Q: The target is the UPF0125 protein DZC52_14130 from Pseudomonadota, or possibly one domain of it: MAAERIAIEVAAALPGRQVVVPLEVPRGTTLAQAVVLADLPAKLPGLEVDENRLGVFGTRRRPDEAVAEGDRVEVYRPLTADPKEVRRQLAELARARKGKG

The starting binder is an antibody Fv: VH: EVQLQESGPSLVKPSQTLSLTCSVTGDSITSGNWSWIRKFPGNKLEYMGYISSDGDTYYHPSLKSRISITRDTSKNQHYLQLSSVTTEDTATYYCANGELDYWGEGTLVTVSA VL: DIVLTQSPATLSVTPGDSVSLSCRASQSVEKLLHWYQQKSHESPRLLIKYMSTRASGIPSRFSGSGSGTDFTLSINSVETEDFGMYFCQQSLEQPYTFGGGTKLEIK

This is the structural model for those sequences.
């Protein structure tokens, strides 16, 4: 009856601030569900979460896609569709992933 | 806009296999999860399972020995098969996307001798 | 399985009334609680996702609130098109489960 549980992380950043939230979630949990479970507004005040701006390891993913063991779900800021700005956000999240300040 | 449509027989005899097709337009079934839900007489809804973007499946434990969800990505369709049906499987069957915000019209399947 | 209990089973109101529908979960579902409307001969329509976020195109008279195990769908000033069945659904864990429903009917 019990679903297999998997380990993931949810990460978000603002200028000069970042958070990585480790979670254990049931298999089949979606990106959108994982982000809600991470409770990011409480951990990173001022962050706007839009389920249409989510990804894994720098790749945009749909909110209803299932996460996999070891995924880091990334919440992107509400920016323009400027590719240069998206690359900058990904660089910030990559630094948070590696644990360097 | 995503649209889903169920199709298949409306009458199935006990012990046979119920087979339904969900046709999806406006989205690719290789993105996101795709679900089957049924509604019994008396307004009880039951989540039956899903097929994921990469083809992995989840099945409700009570159905696990009898259910199969498959897909044909070239037709953008996914399928429900439920074997060894009884009159207790009489329900309206829906397909839906993974967030359950787009549903098909539903198809009533009656299991009767 | 997580059991969702909806109350009341039936709620009879006059258009213009404001109402609250209750959903209680057998264990915390965090904020992963969603509300659907289903009218006769129609498919369920998502109203509220993740406790309090209105789905696209849903009128502002619908709102959701709650915490963990106790959830409320509120309809401010019921309109004639609002009559029908309302279901809550949790997505914290599989199998996803639905409440037994509340019928909103004209008095």
């Amino acid at each position: 009856m019990a679903a297999e549980r998997i380990a993931i992380e949810v990460a978000a950043a603002l200028p000069g601030r970042q958070v990585v939230v480790p979670l254990e979630v049931p298999r089949g949990t979606t990106l959108a569900q994982a982000v809600v479970l991470a409770d990011l507004p409480a951990k990173l005040p001022g962050l706007e979460v839009d389920e249409n701006r989510l990804g894994v390891f720098g790749t945009r993913r749909r909110p209803d896609e299932a996460v996999a063991e070891g995924d880091r779900v990334e919440v992107y800021r509400p920016l323009t569709a400027d590719p240069k700005e998206v690359r900058r956000q990904l660089a910030e999240l990559a630094r948070a992933r590696k644990g360097k300040g | 806009e995503v649209q889903l449509q169920e199709s298949g027989p409306s009458l199935v005899k006990p012990s046979q296999t119920l087979s339904l097709t969900c046709s999806v337009t406006g989205d690719s079934i290789t993105s996101g999860n795709w679900s089957w839900i049924r509604k019994f007489p008396g307004n009880k809804l039951e989540y039956m399972g899903y097929i994921s973007s990469d083809g992995d499946t989840y099945y409700h434990p009570s159905l696990k020995s009898r259910i199969s969800i498959t897909r044909d990505t070239s037709k953008n369709q996914h399928y429900l098969q439920l074997s060894s049906v009884t009159t207790e499987d009489t329900a309206t069957y829906y397909c839906a996307n993974g967030e359950l915000d787009y549903w098909g019209e539903g198809t009533l399947v009656t299991v009767s001798a | 399985d997580i059991v969702l209990t909806q109350s009341p089973a039936t709620l009879s109101v006059t258009p213009g009334d404001s109402v609250s529908l209750s959903c209680r979960a057998s264990q915390s579902v965090e904020k992963l609680l969603h509300w659907y409307q289903q009218k006769s001969h129609e498919s369920p329509r998502l109203l509220i996702k993740y406790m309090s976020t209105r789905a696209s195109g849903i009128p502002s008279r619908f709102s959701g609130s709650g915490s963990g195990t106790d959830f409320t769908l509120s309809i401010n000033s019921v309109e004639t098109e609002d009559f029908g069945m309302y279901f809550c659904q949790q997505s914290l864990e599989q199998p996803y489960t639905f409440g037994g429903g509340t019928k909103l009917e004209i008095k």

Where do they meet?

A: The site includes the target's helical residues Ala32, Gln33, Val36 and Leu37, strand residue Pro26, and loop residues Gly28, Thr30, Asp39, Glu51 and Arg62 through Ala66. Every structure and binding effect here is computed, not measured.

H: and L: mark the binder's heavy and light chains, each numbered sequentially, and unprefixed residues belong to the target. Each variant is built on and compared with the reference, the best design so far. Its substitutions carry forward only if it becomes the new reference.

Q: L:Lys31 in CDR-L1 grazes Val36 and Asp39, and L:Tyr96 in CDR-L3 hydrogen-bonds to Gln33. What is the expected binding outcome of L:K31R with L:Y96F?

A: Probably much diminished binding. No reliable pose emerges. Phenylalanine lacks the hydroxyl that can bond to Gln33, a plausible cause, but the bulkier arginine could also contribute.

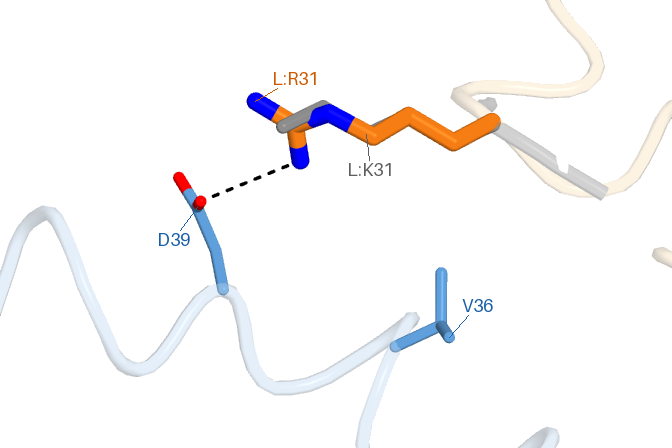
L:K31R beside Val36 and Asp39, with the old side chain gray, the new one orange and target residues blue. In every panel, a dashed line is a polar contact in that particular model; the discussion ignores those that don't recur across predictions.

Q: H:Tyr50 in CDR-H2 rests against Gly28. Does H:Y50V sacrifice binding strength?

A: Yes, predicted strength falls sharply, and the binder's placement becomes uncertain. Glycine leaves its backbone exposed for a flat ring to cover, and valine is probably too short to do that.

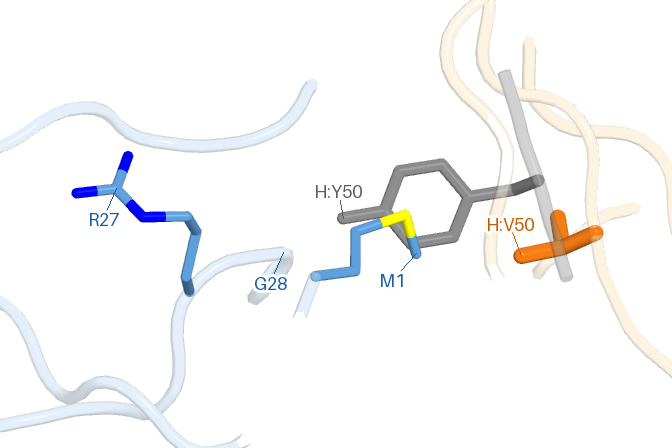
H:Y50V with Met1, Arg27 and Gly28.

Q: The framework residue L:Lys49 forms a salt bridge with Glu51. Is binding worse or better with L:K49R?

A: Worse, by prediction, with no dependable pose. The positive charge survives, so arginine's longer reach and broader tip may fit poorly where lysine meets Glu51.

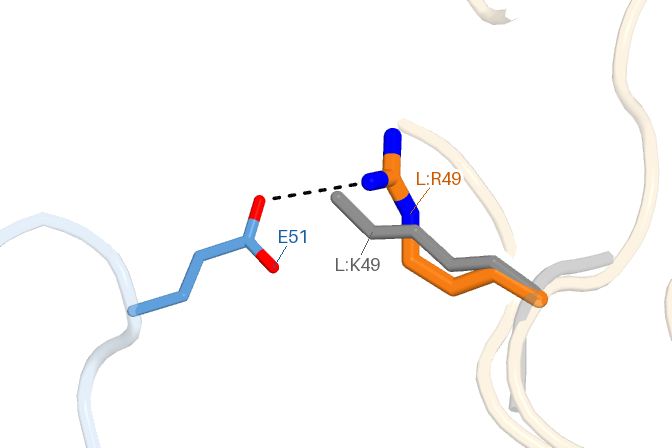
L:K49R beside Glu51.

Q: H:Asn33 in CDR-H1 lightly contacts Gly28, Asp64 and Ala66, while L:Ser91 in CDR-L3 hydrogen-bonds to Gln33. Tell me whether H:N33E with L:S91R affects binding.

A: It seems to: modelled binding weakens, and the complex is poorly defined. Glutamate could repel Asp64, and arginine could crowd Gln33, but the pair doesn't separate these possibilities.

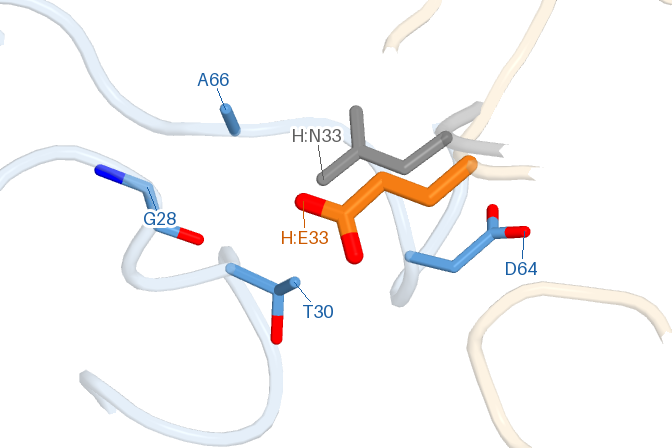
H:N33E with Gly28, Thr30, Asp64 and Ala66.

Q: H:Ser31 in CDR-H1 just reaches Arg62. What is the expected outcome of H:S31Y?

A: Probably unchanged binding, so the reference stays. The tyrosine lies against Arg62, but extra contact with this flexible side chain apparently adds little.

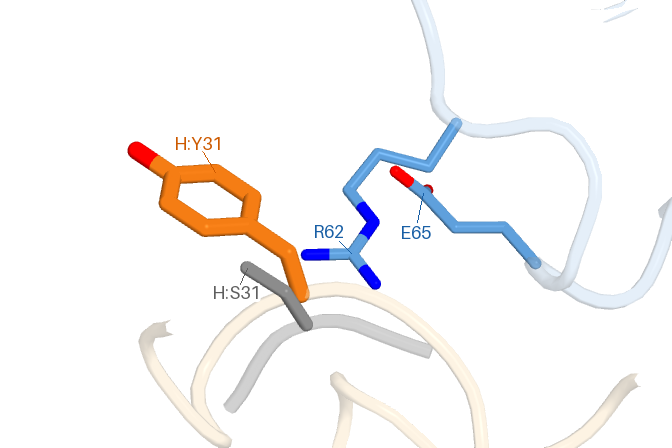
H:S31Y near Arg62 and Glu65.

Q: L:Glu30 in CDR-L1 sits against Leu37. Does L:E30D cost binding strength?

A: No, predicted strength improves, and this variant becomes the reference. Aspartate keeps the Leu37 contact. A shorter, less flexible side chain may settle more easily here, though the contacts themselves don't explain the gain.

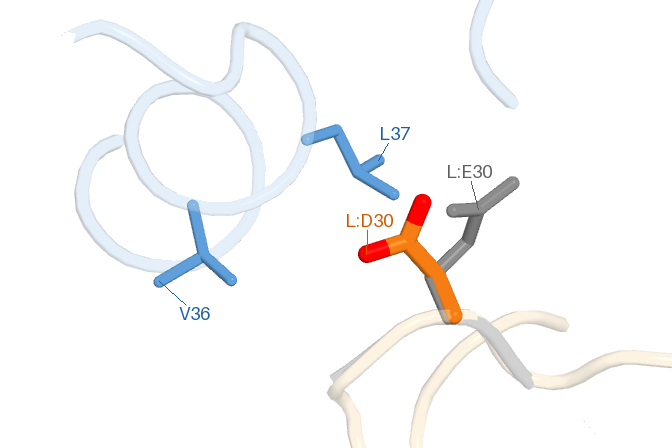
L:E30D beside Val36 and Leu37.

Q: L:Glu93 in CDR-L3 brushes Pro26. Is binding worse or better with L:E93M?

A: Neither; it is predicted to be about the same, and glutamate stays. Methionine makes no lasting contact with the target, which suggests a peripheral position.

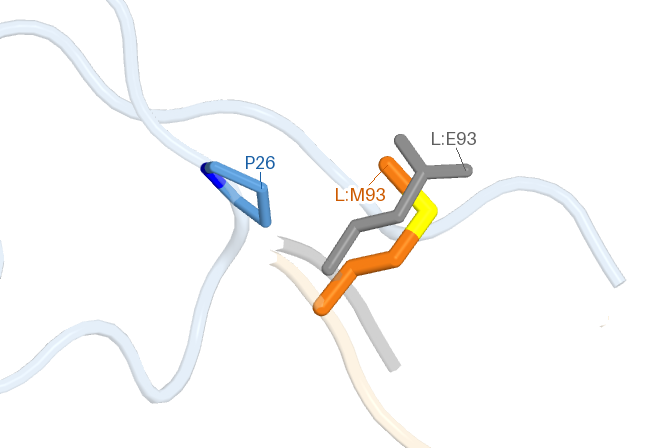
L:E93M near Pro26.

Q: L:Tyr50 in CDR-L2 lies against Gln33 and Val36. Tell me whether L:Y50L affects binding.

A: It seems to: computed binding weakens greatly, and no trustworthy pose remains. Leucine is hydrophobic, but it probably cannot replace the ring's broad face against the helix, and it has no hydroxyl for nearby polar groups.

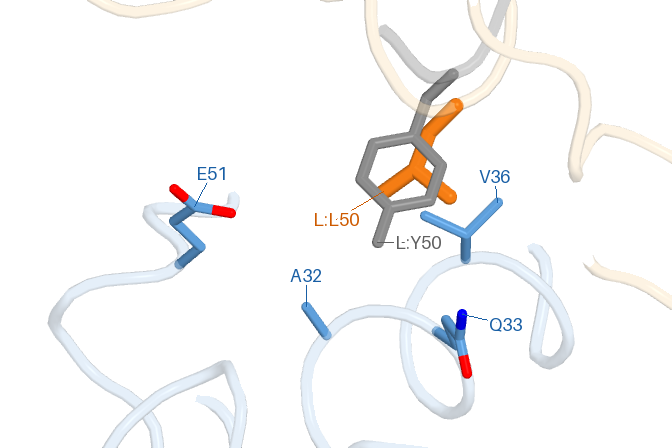
L:Y50L with Ala32, Gln33, Val36 and Glu51.

Q: L:Leu32 in CDR-L1 nestles among Gln33, Val36 and Leu37. What is the expected outcome of L:L32Q?

A: Probably far weaker binding. The binder no longer has a clear placement. A polar amide likely pays to shed its water and gets little back from the hydrophobic Val36 and Leu37.

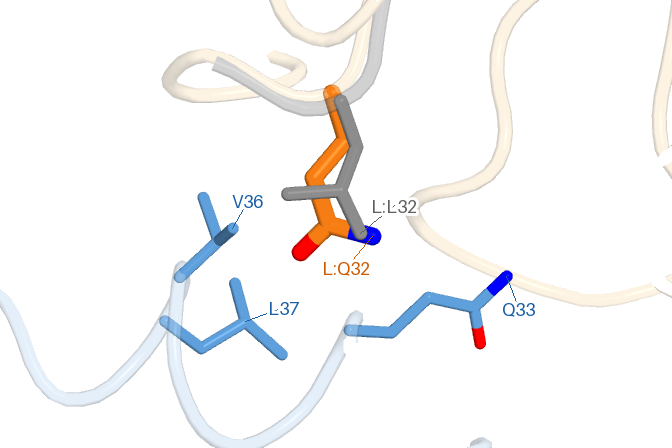
L:L32Q laid onto the earlier design's pose, with Gln33, Val36 and Leu37.

Q: H:Ser28 in CDR-H1 makes only glancing contact with Arg62. Does H:S28N sacrifice binding strength?

A: No, predicted strength is preserved, though without a gain that would change the reference. Asparagine is just as loosely engaged with Arg62, so either small polar residue seems acceptable at this edge.

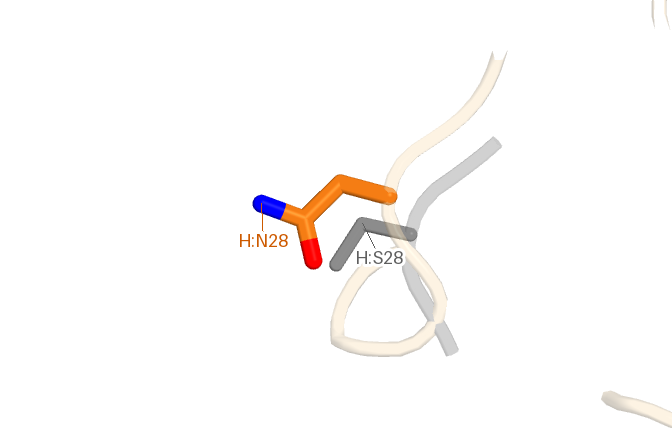
H:S28N, with no target residue close enough to be drawn.

Q: H:Glu99 in CDR-H3 presses against Asp64. Is binding worse or better with H:E99Y?

A: Much worse in the prediction, which gives no reliable pose. Removing an acid beside another acid might seem helpful, but the large, rigid ring may not fit between the helix and the Asp64 loop.

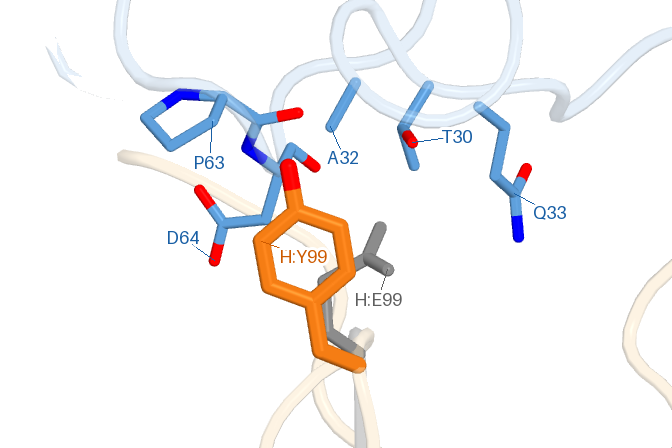
H:E99Y with Thr30, Ala32, Gln33, Pro63 and Asp64.

Q: In the reference, H:Ser31 now rests on Arg62, and H:Glu99 still meets Asp64. Tell me whether H:S31E with H:E99L affects binding.

A: It seems to: predicted binding improves, and both substitutions enter the reference. H:Glu31 lies along Arg62 and forms a salt bridge with it. H:Leu99 contacts Pro63 as well as Asp64, while L:Tyr50 loses its packing against Gln33. Leucine removes a negative charge near Asp64 and Glu51 with less bulk than tyrosine. Both changes make chemical sense, but neither can be credited alone.

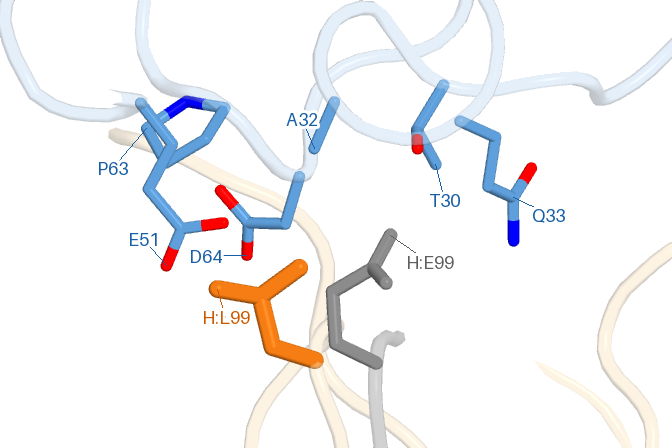
H:E99L with Thr30, Ala32, Gln33, Glu51, Pro63 and Asp64.

Q: L:Leu92 in CDR-L3 skims Pro26, Thr29 and Leu37. What is the expected outcome of L:L92Y?

A: Probably unchanged binding, so leucine remains. Tyrosine settles against Leu37, suggesting there is room for a ring but little to gain from one.

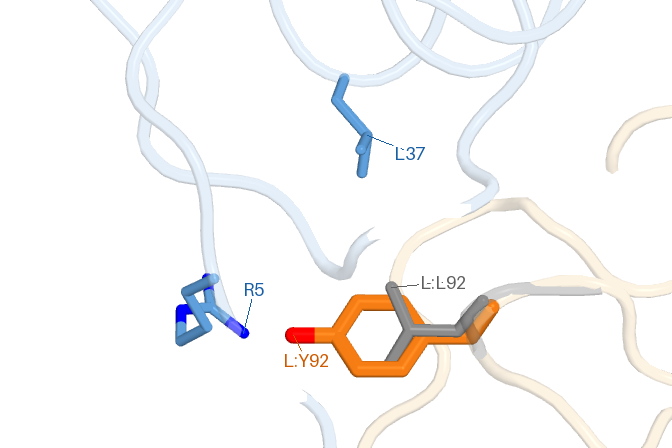
L:L92Y near Arg5 and Leu37.

Q: L:Leu32 still touches Gln33, Val36 and Leu37. Does L:L32F cost binding strength?

A: Yes, a great deal of predicted strength is lost, along with any well-defined pose. Phenylalanine is hydrophobic but larger and flatter. Taken with the glutamine result, this suggests the spot needs leucine's shape as well as its nonpolar character.

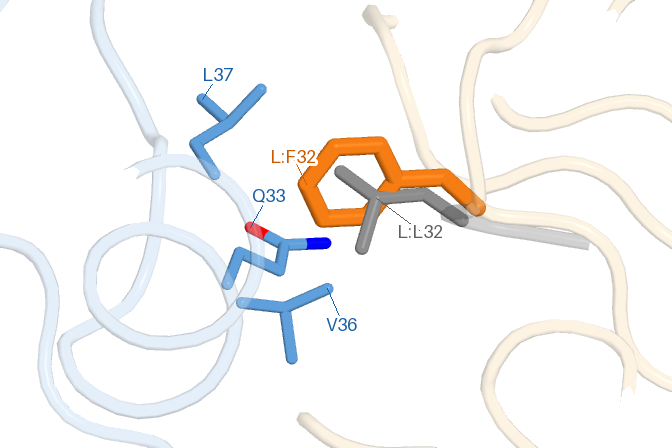
L:L32F with Gln33, Val36 and Leu37.

Q: H:Ser53 in CDR-H2 scarcely reaches Glu65. Is binding worse or better with H:S53H?

A: Better, by prediction, and this variant becomes the reference. Histidine lies against Glu65. Its polar ring probably fills space that serine leaves open and suits an acidic neighbour, although no salt bridge appears.

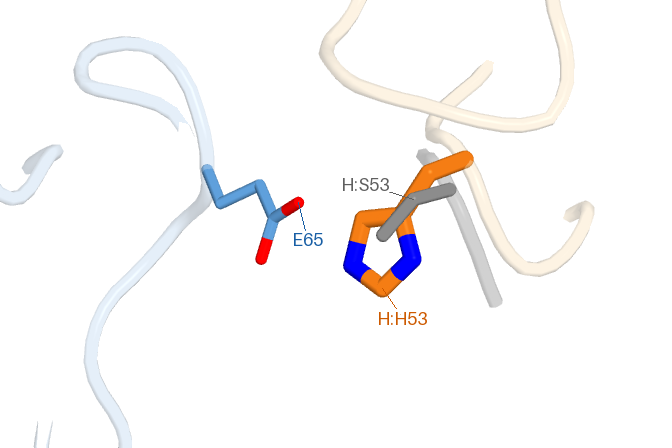
H:S53H beside Glu65.

Q: H:Glu31 has its packing and salt bridge with Arg62, and L:Glu93 now rests on Pro26. Tell me whether H:E31I with L:E93D affects binding.

A: It seems to: modelled binding weakens greatly, and the pose shifts. H:Ile31 contacts Arg62 and Glu65 without a salt bridge, while L:Asp93 only grazes Arg5 and Pro26. H:Asn33 loses its hydrogen bonds to Asp64, H:His53 leaves Glu65, and H:Asp27 comes close to the like-charged Asp64.

New hydrogen bonds, from H:Asn33 to the Gly28 backbone and from H:Tyr50 to the Arg27 backbone, apparently don't compensate. Losing the salt bridge may unsettle the heavy chain's hold on the loop, but the shorter acid at L:93 could share responsibility.

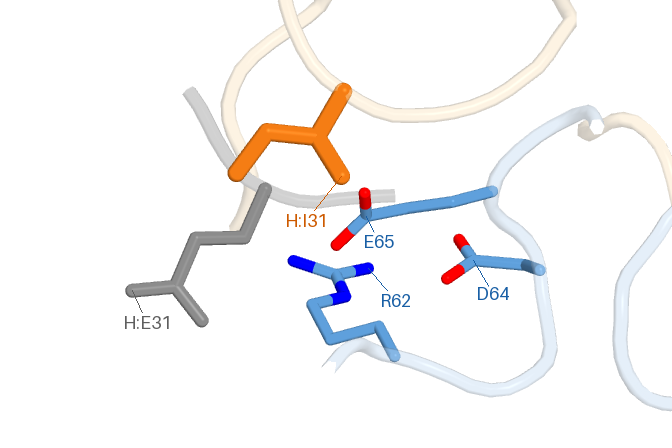
H:E31I with Arg62, Asp64 and Glu65.

Q: H:Asn33 now lies against Asp64, with one hydrogen bond from its own backbone and another to the backbone of Asp64. What is the expected outcome of H:N33R?

A: Probably improved binding, and the variant becomes the reference. Arginine keeps the packing and its own backbone's bond to Asp64, and trades the other bond for one to the Gly28 backbone. Its length likely lets it link two parts of the site. Positive charge may also suit this acidic region, though it forms no salt bridge.

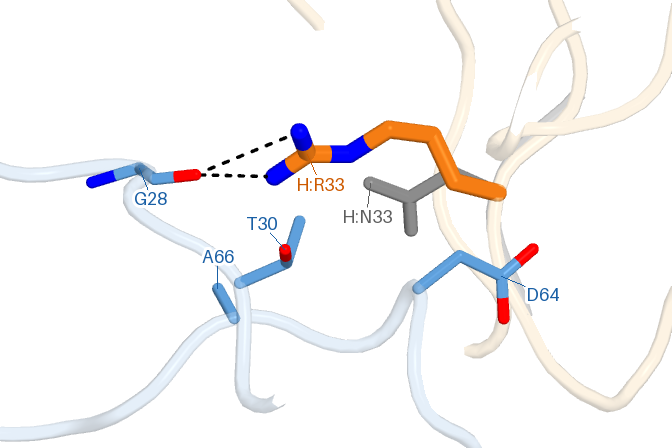
H:N33R with Gly28, Thr30, Asp64 and Ala66.

Q: Which design is best overall?

A: The one carrying L:E30D, H:S31E, H:E99L, H:S53H and H:N33R. It is predicted to bind far better than the starting design, with a confidently modelled interface: VH: EVQLQESGPSLVKPSQTLSLTCSVTGDSITEGRWSWIRKFPGNKLEYMGYISHDGDTYYHPSLKSRISITRDTSKNQHYLQLSSVTTEDTATYYCANGLLDYWGEGTLVTVSA VL: DIVLTQSPATLSVTPGDSVSLSCRASQSVDKLLHWYQQKSHESPRLLIKYMSTRASGIPSRFSGSGSGTDFTLSINSVETEDFGMYFCQQSLEQPYTFGGGTKLEIK

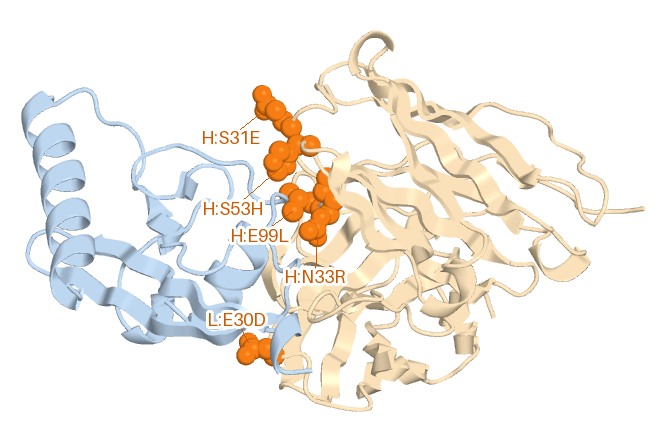
The whole final complex, with the target pale blue, the binder pale orange and side chains that differ from the start as orange spheres.

Q: What does this target want from a binder?

A: On the helix, the predictions favor a close fit from the light chain: leucine at L:32 against Gln33, Val36 and Leu37, tyrosine at L:50 over Val36, and a short aspartate at L:30 beside Leu37. L:Ser91 and L:Tyr96 hydrogen-bond to Gln33, though neither is varied alone. L:Lys31 pairs with Asp39, and Glu51 takes both a salt bridge from L:Lys49 and a hydrogen bond from L:Tyr50.

On the loop from Arg62 to Glu65, they favor heavy-chain side chains matched to the local chemistry: acids at H:27 and H:31 for Arg62, leucine at H:99 against Pro63 and Asp64, histidine at H:53 beside Glu65, and arginine at H:33 spanning Asp64 and Gly28. The backbones of H:Gly32 and H:Gly98 add hydrogen bonds to Glu65 and Asp64.

The predictions argue against replacing either chain's Tyr50 with a smaller aliphatic residue, putting glutamine or phenylalanine at L:32, or placing tyrosine at H:99. Even the conservative change to arginine at L:49 is unfavorable. The edge positions H:28, L:92 and L:93 tolerate the single substitutions tried, but show no predicted gain from them.